# Nanobody variants against the bacterial co-chaperonin GroES

Target, GroES: MKIRPIGKRVLIKLIKEEEKTASGIILPGAGDKDKPNMGEVIAVGTGEDMPNIKPGEKIIYSKYAGTEIKDGEEKYLVLNIEDVLAIID

Starting nanobody, numbered sequentially along the chain: QVQLVESGGGLVQPGGSLRLSCAASGFIFDFYDMNWYRQVPGQGLEWVTSIDDDGDTNYADSVKGRFTVSRDNPKSTVSLQMNSLKPEDTGVYYCMARHAVPGDLYHWGQGTQVTVSS

Here is the predicted structure of the unmutated complex.
């Protein structure tokens, strides 16, 4: 299934954090509470005044923002454009 | 409402086996890393094992080779197969779900008692 965001929205896939402790997982509240929320753009909506964001680009988005979408085994997040904070070059 | 419900605990003799299960509801399970912790008497809370949202597993050194974690995303369950149990494995086992991003969204179950005694 192909998902096309409508309006001033972007569809992303989440980028997982790569760093782990020697034991694999840090206990909650013990460590990394300030990690940036990042994703790879899969599709871009057609809303007026959209910033120049293209599929394949990596972005940072607002914490807790977006709507989670599951499509079979695929996981996506649909964000309103105002929740996109930065593009990572 | 978010729920994590552990089951399968009990009393077992040393060398025995138990299979724990954790049923999740109220959130999209596939977005969460799943974890098992245990509260061992006199030792505080101890991480046991994790299985991330992509199915990759990690184990504490004390349980490697004896415990196997698995997940069933369609059923929203995580399971822990515990073999070759020792008295040191006695404790309350907790299921914990942690969102893959952001990692500070998490939920705890109420725990299930495992007792390994002759």
């Amino acid at each position: 299934m192909k998902i096309r965001p409508i309006g001033k929205r972007v569809l992303i896939k989440l980028i997982k954090e790569e760093e782990k402790t020697a034991s694999g997982i840090i206990l909650p509240g013990a460590g990394d509470k300030d990690k940036p929320n990042m994703g790879e753009v899969i599709a871009v909506g057609t809303g007026e005044d959209m910033p120049n964001i293209k599929p394949g680009e990596k972005i940072i988005y607002s914490k807790y923002a977006g709507t989670e979408i599951k499509d079979g085994e695929e996981k996506y997040l649909v964000l309103n454009i105002e929740d996109v904070l930065a593009i990572i070059d | 409402q978010v729920q994590l419900v552990e089951s399968g605990g009990g009393l077992v003799q040393p060398g025995g086996s138990l299979r724990l299960s954790c049923a999740a509801s109220g959130f999209i399970f596939d977005f969460y890393d799943m974890n098992w912790y245990r509260q061992v008497p006199g030792q505080g809370l101890e991480w046991v094992t994790s299985i991330d949202d992509d199915g990759d597993t990690n184990y504490a050194d004390s349980v490697k080779g004896r415990f196997t974690v698995s997940r069933d995303n369609p059923k929203s369950t995580v399971s822990l197969q515990m073999n070759s149990l020792k008295p040191e494995d006695t404790g309350v086992y907790y299921c914990m779900a942690r969102h893959a991003v952001p990692g500070d969204l998490y939920h705890w179950g109420q725990g299930t008692q495992v007792t390994v005694s002759s």

All structures and outcomes described here were computed, and none was measured in an experiment.

## Val101Phe and Pro102Glu

In the nanobody's CDR3, Val101 rested against target Asn37, and Pro102 against Lys63 and Tyr64. Replacing them with Phe and Glu was predicted to stabilize the complex, and this variant became the running best.

The pose shifted, bringing Phe101 against target Leu14, Ile15, Lys16 and Lys75. Glu102 kept the proline's contacts and added hydrogen bonds to Asn37 and the Tyr64 backbone. Greater burial and the new polar contacts probably outweighed a few lost CDR1 contacts, although neither substitution can be credited alone.

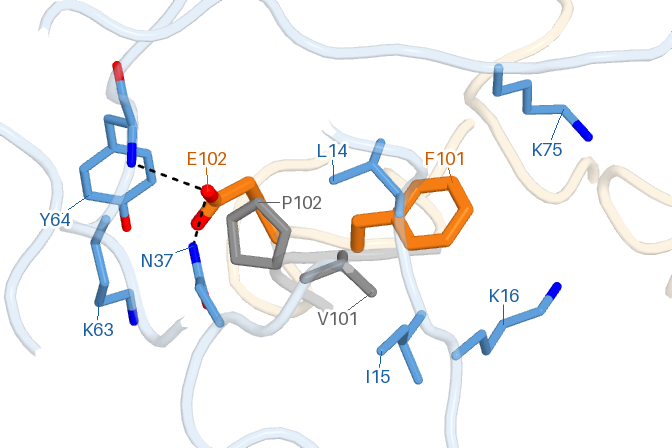
Val101Phe and Pro102Glu near target Leu14, Lys16, Asn37 and Tyr64, with old side chains gray, new ones orange and target residues blue. Dashes in these pictures mark polar contacts in a single prediction; the description keeps to bonds found in a majority of the models.

## Gly103Pro

CDR3 residue Gly103 had no persistent contact with GroES. With proline here, predicted binding was essentially unchanged, and the running best was retained. Pro103 only grazed target Asp32, suggesting that the loop tolerated a rigid residue but gained little from it.

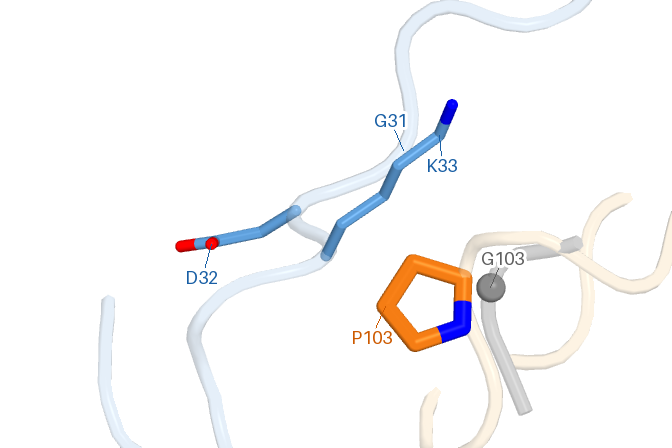
Gly103Pro near target Gly31, Asp32 and Lys33.

## Asp54Arg and Asp104Thr

Asp54 in CDR2 formed salt bridges with target Lys16 and Lys75, while Asp104 in CDR3 paired with Lys63 and hydrogen-bonded to Tyr64. Substituting Arg and Thr made little difference to predicted binding, and neither was kept.

Arg54 placed a positive charge near Lys16, and Thr104 preserved only the hydrogen bond. Binder Asp33 gained a salt bridge to Lys16, which may have offset the losses.

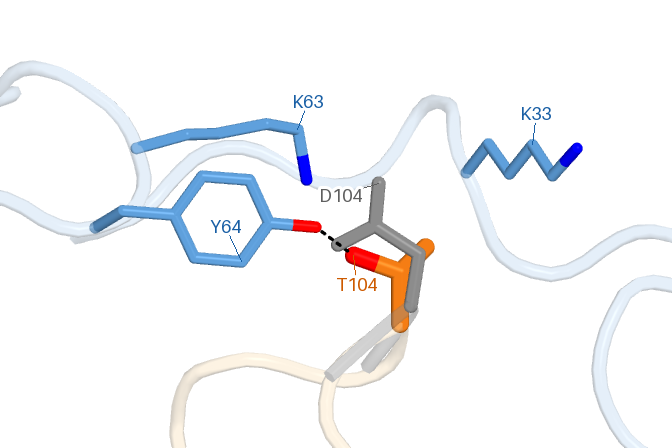
Asp104Thr near target Lys33, Lys63 and Tyr64.

## Phe31Tyr and Met96Leu

Phe31 in CDR1 lay against target Leu14, Glu68, Ile69 and Lys75, whereas Met96 in CDR3 only brushed Pro28. The Tyr and Leu pair was predicted to destabilize the complex greatly and was discarded.

No reliable binding arrangement emerged, so contacts could not explain the result. The added hydroxyl may have fitted poorly at the phenylalanine's site, but Leu96 could also have been responsible.

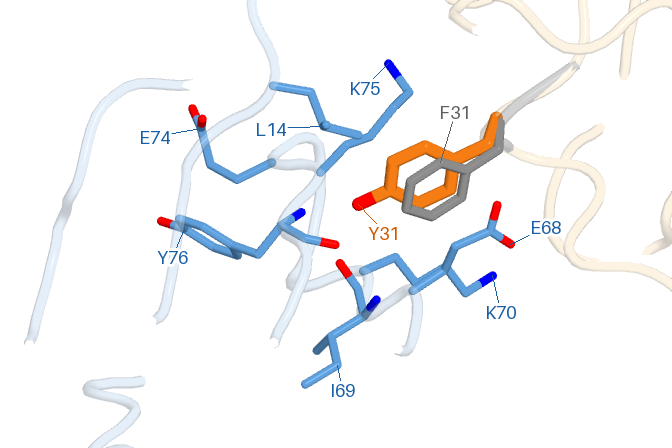
Phe31Tyr overlaid on the earlier design's pose, near target Leu14, Glu68, Ile69 and Lys75.

## Ile28Phe and Asp30Trp

Two CDR1 residues were made aromatic: Ile28, which touched target Glu68, and Asp30, which packed and formed a salt bridge with Lys70. Predicted binding stayed about level, leaving the running best in place.

Both rings lay against Lys70, Phe28 also touched Glu68, and the Trp30 backbone hydrogen-bonded to Lys75. These contacts appeared to do no more than replace the lost charge pair.

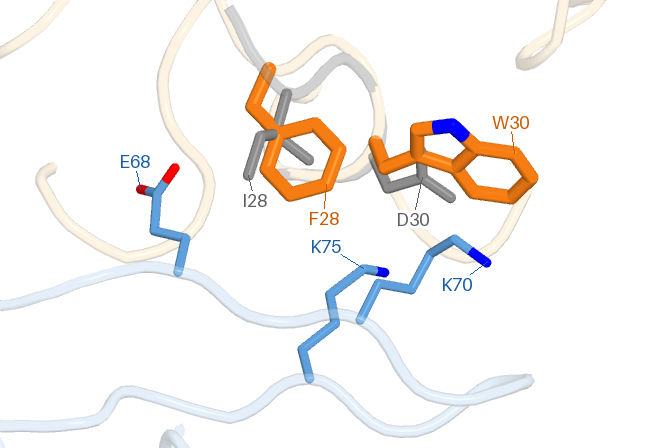
Ile28Phe and Asp30Trp near target Glu68, Lys70 and Lys75.

## Ala100Ile

Ala100 in CDR3 made only glancing contact with target Lys16. Isoleucine was predicted to stabilize the complex greatly, and the variant became the running best.

Ile100 packed against target Leu14 and Lys75. The pose shifted, and the neighboring Phe101 moved from Ile15 and Lys16 to Ile12 and Lys13. The larger hydrophobic side chain probably filled space that alanine had left empty, helping to seat the loop.

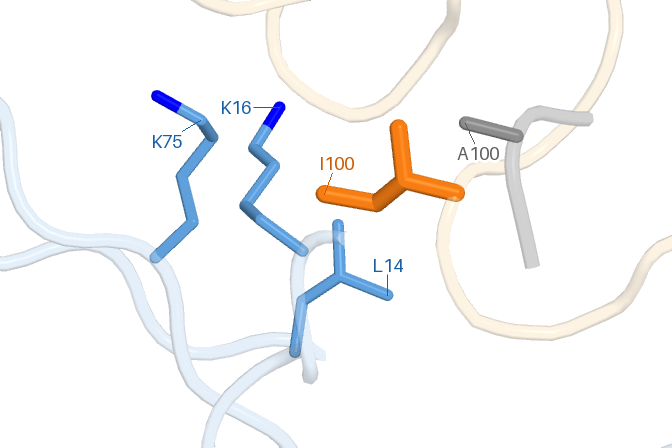
Ala100Ile near target Leu14, Lys16 and Lys75.

## Phe101Leu

CDR3 residue Phe101 now contacted target Ile12, Lys13, Leu14, Lys75, Tyr76 and Leu77, with a backbone hydrogen bond to Tyr61. Leucine sharply reduced predicted binding and was not adopted.

Of those partners, Leu101 retained only Leu14. Hydrophobicity alone was evidently insufficient, and the broad ring was probably needed to span this patch.

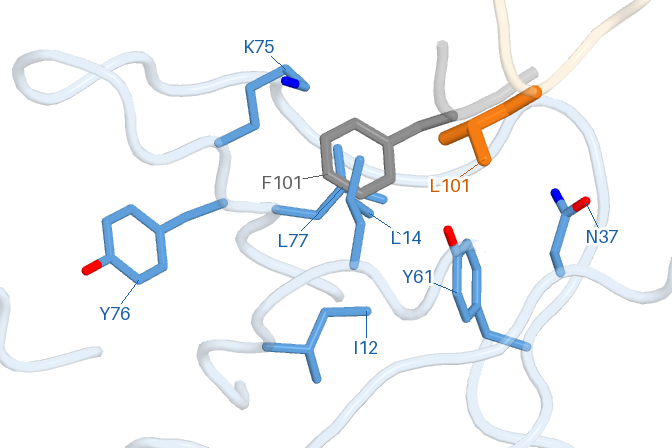
Phe101Leu near target Ile12, Leu14, Tyr61, Tyr76 and Leu77.

## Asp30Gln and Tyr32Arg

In CDR1, Asp30 formed a salt bridge with target Lys70, and Tyr32 had no consistent partner on GroES. With Gln and Arg in their places, predicted binding was greatly reduced, so the running best stood.

The variant could not be placed confidently on the target. Since the Asp30 charge had been dispensable in the tryptophan variant, Arg32 was the likelier cause, perhaps by adding positive charge near several target lysines. It was not tested alone.

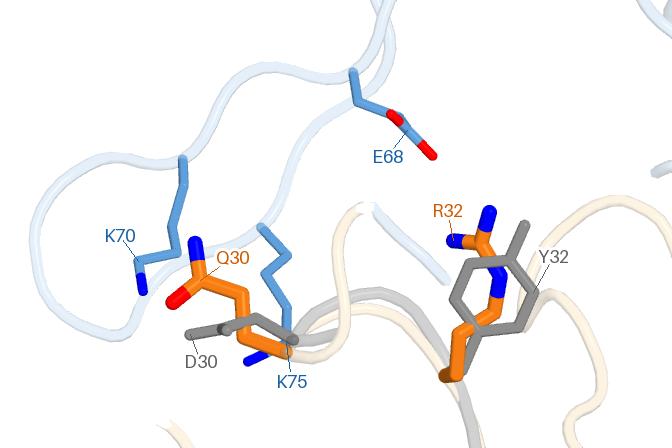
Asp30Gln and Tyr32Arg overlaid on the earlier design's pose, near target Glu68, Lys70 and Lys75.

## Asp53Val and Glu102Phe

Asp53 in CDR2 paired with target Lys16 and Lys75. Glu102 in CDR3 hydrogen-bonded to Asn37 and the Tyr64 backbone and packed against Lys63 and Tyr64. Exchanging them for Val and Phe was predicted to destabilize the complex, and both were dropped.

Phe102 touched target Tyr61, Lys63, Tyr64, Ala65 and Leu77 but lost the glutamate's hydrogen bonds. Val53 merely rested on Lys75, and the salt bridges of binder Asp52 and Asp54 also disappeared. The extra packing apparently failed to repay these combined polar losses.

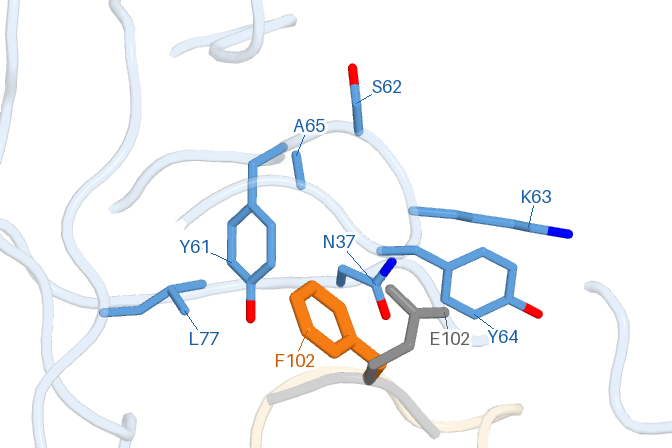
Glu102Phe near target Asn37, Tyr61, Lys63, Tyr64 and Leu77.

## Phe31Val

The ring of Phe31 in CDR1 lay across target Glu68, Ile69, Lys70 and Lys75. Predicted binding fell with valine, and the phenylalanine stayed. Val31 reached only Lys75, suggesting that it was too small to cover this stretch of the target.

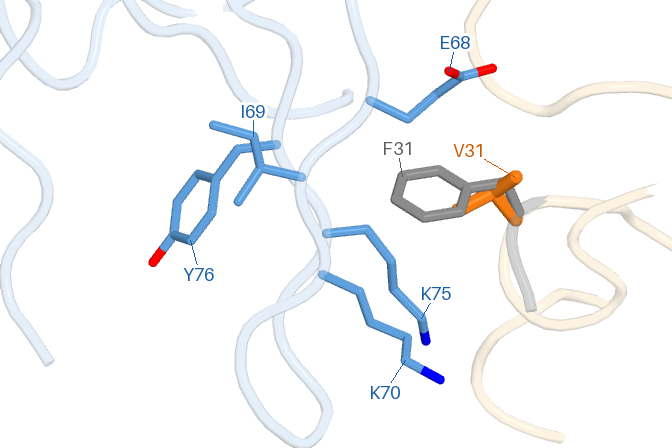
Phe31Val near target Glu68, Ile69, Lys70 and Lys75.

## Asp52Tyr

Asp52 in CDR2 formed a salt bridge with target Lys16. Tyrosine left predicted binding about the same and was not carried forward.

Tyr52 packed against target Lys20 and hydrogen-bonded to its backbone. Binder Asp54 gained a salt bridge to Lys20 and lost the one to Lys75. CDR2 seemed to have traded one set of lysine contacts for another of similar value.

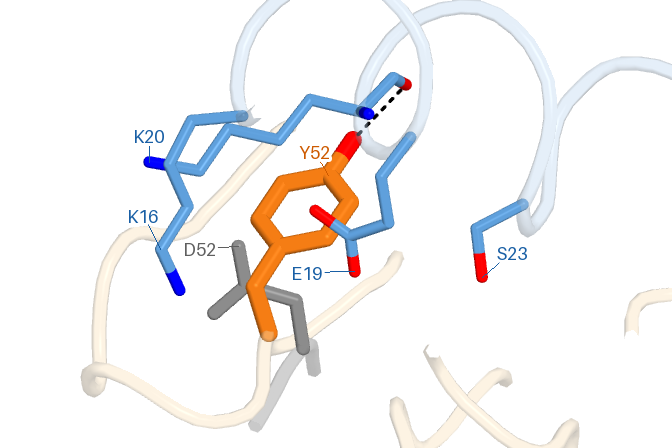
Asp52Tyr near target Lys16, Glu19 and Lys20.

## Asp30Ser and Asp104Glu

Asp30 in CDR1 and Asp104 in CDR3 formed salt bridges with target Lys70 and Lys63, respectively. The Ser and Glu variant was predicted to be about as stable as the running best and did not replace it.

Ser30 hydrogen-bonded to Lys70, and Glu104 remained paired with Lys63. Keeping both partners probably accounted for the neutral result.

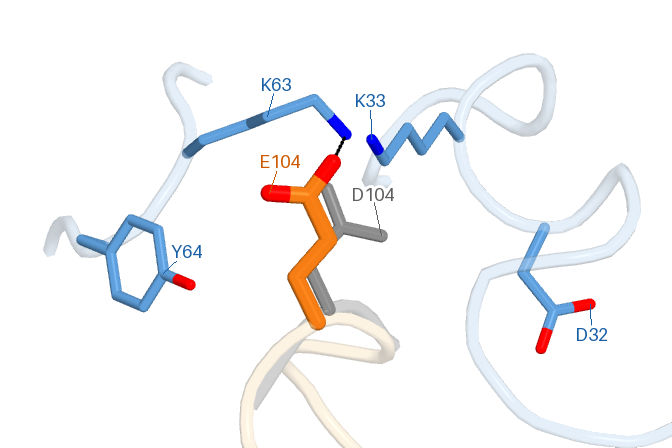
Asp104Glu near target Asp32, Lys33, Lys63 and Tyr64.

## Phe31Gly and Asp54Lys

Phe31 in CDR1 covered target Glu68, Ile69, Lys70 and Lys75, while Asp54 in CDR2 paired with Lys16 and Lys75. Introducing Gly and Lys caused a large drop in predicted binding, and the variant was set aside.

It yielded no dependable model of the complex. Loss of the ring was the more plausible cause, because valine at position 31 had already lowered predicted binding and a positive charge at 54 had been tolerated in the arginine variant. A contribution from Lys54 could not be excluded.

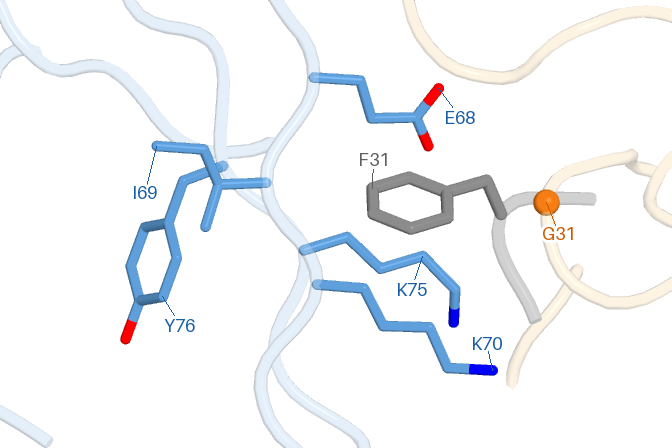
Phe31Gly near target Glu68, Ile69, Lys70 and Lys75.

## Asn58Thr and His99Asn

Asn58 in CDR2 scarcely reached target Lys20, and His99 in CDR3 packed against and hydrogen-bonded to Glu68. Predicted binding was improved with Thr and Asn, making this variant the running best.

Thr58 packed against Lys20, and the smaller Asn99 kept the hydrogen bond to Glu68. Binder Arg98 gained contact with Pro28, and the Asp104 backbone bonded to Tyr64. CDR3 may have settled more favorably, but the two substitutions were not separated.

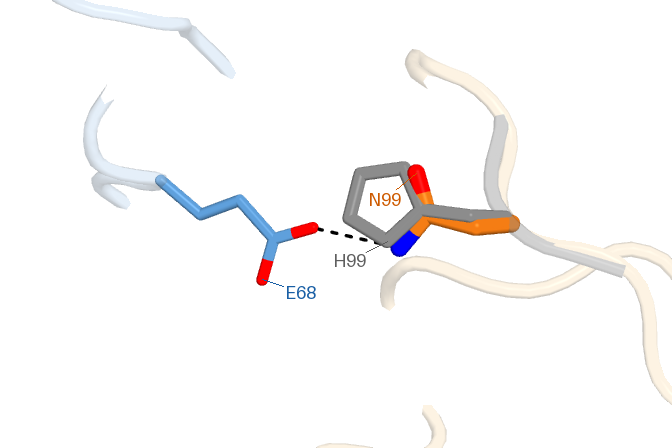
His99Asn beside target Glu68.

## Asp54Thr

CDR2 residue Asp54 still formed salt bridges with target Lys16 and Lys75. Threonine had no appreciable effect on predicted binding, and the aspartate was retained. Thr54 made only marginal contact with Lys16, so the bridges were probably redundant beside those of binder Asp52 and Asp53.

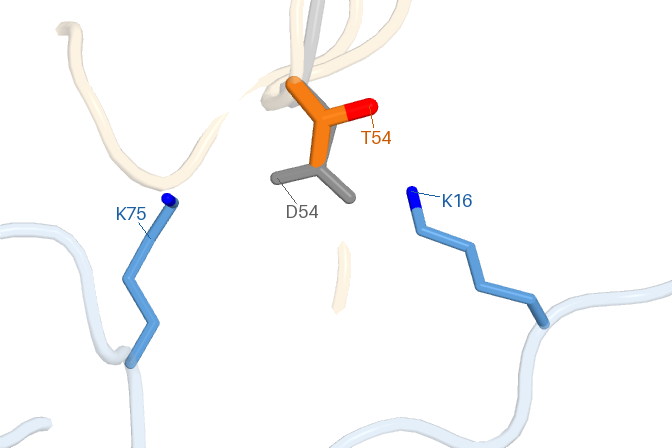
Asp54Thr near target Lys16 and Lys75.

## Asn99Arg

Asn99 in CDR3 hydrogen-bonded to target Glu68. Arginine was predicted to destabilize the complex greatly and was not kept.

Arg99 formed a salt bridge with Glu68 and a hydrogen bond to the Ala65 backbone. However, the pose shifted, separating binder Phe101 from Lys75, Arg98 from Pro28 and Trp47 from Ile25. Accommodating the long side chain probably cost more than the charge pair returned.

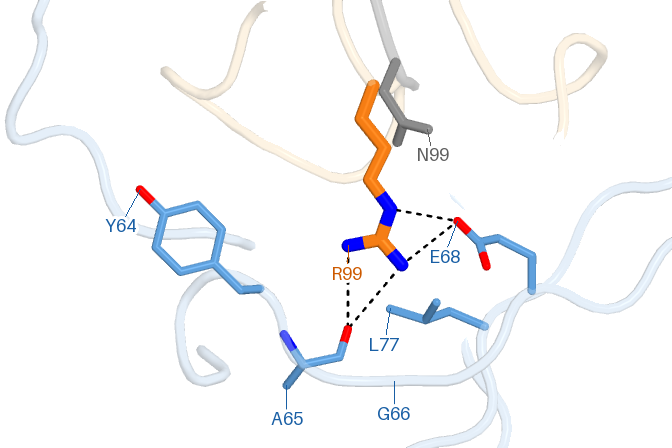
Asn99Arg near target Tyr64, Ala65 and Glu68.

## The final design

The best design overall carried Asn58Thr, His99Asn, Ala100Ile, Val101Phe and Pro102Glu. Its interface was modelled with confidence, and predicted binding was greatly improved over the starting nanobody.

Final sequence: QVQLVESGGGLVQPGGSLRLSCAASGFIFDFYDMNWYRQVPGQGLEWVTSIDDDGDTTYADSVKGRFTVSRDNPKSTVSLQMNSLKPEDTGVYYCMARNIFEGDLYHWGQGTQVTVSS

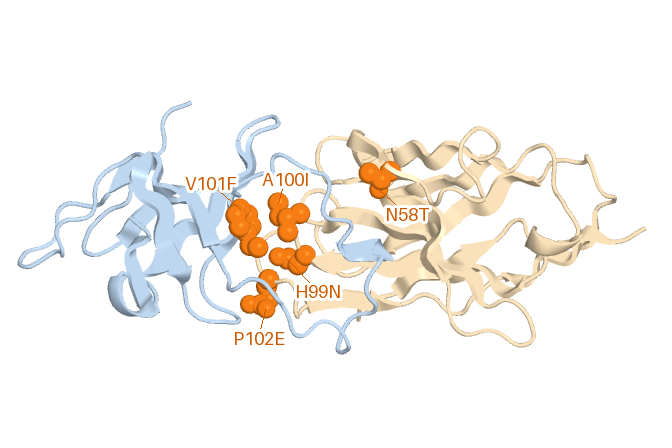
The whole final complex, with GroES pale blue, the nanobody pale orange and side chains that differ from the start as orange spheres.

## What the predictions favor against GroES

The predictions favored hydrophobic coverage around target Leu14 and Lys75, with isoleucine at binder position 100 and phenylalanine at 101. A second phenylalanine at 31 covered target Glu68 to Lys70. Shrinking either ring reduced predicted binding.

Around this core, the favored design had a compact hydrogen-bonding residue at 99 facing target Glu68, glutamate at 102 reaching Asn37 and Tyr64, and threonine at 58 against Lys20, although each arrived in a paired substitution. Binder Tyr37, Leu45, Trp47, Met96, Arg98, Tyr106 and Trp108 packed along the target segment from Ala22 to Pro28, but their individual importance was not established.

Acidic residues complemented the target's lysines, yet binder positions 30, 52, 54 and 104 each tolerated a neutral replacement in at least one variant. The predictions argued against stripping polar contacts from 53 and 102 together, and against arginine at 99, where a new salt bridge came at the expense of surrounding packing.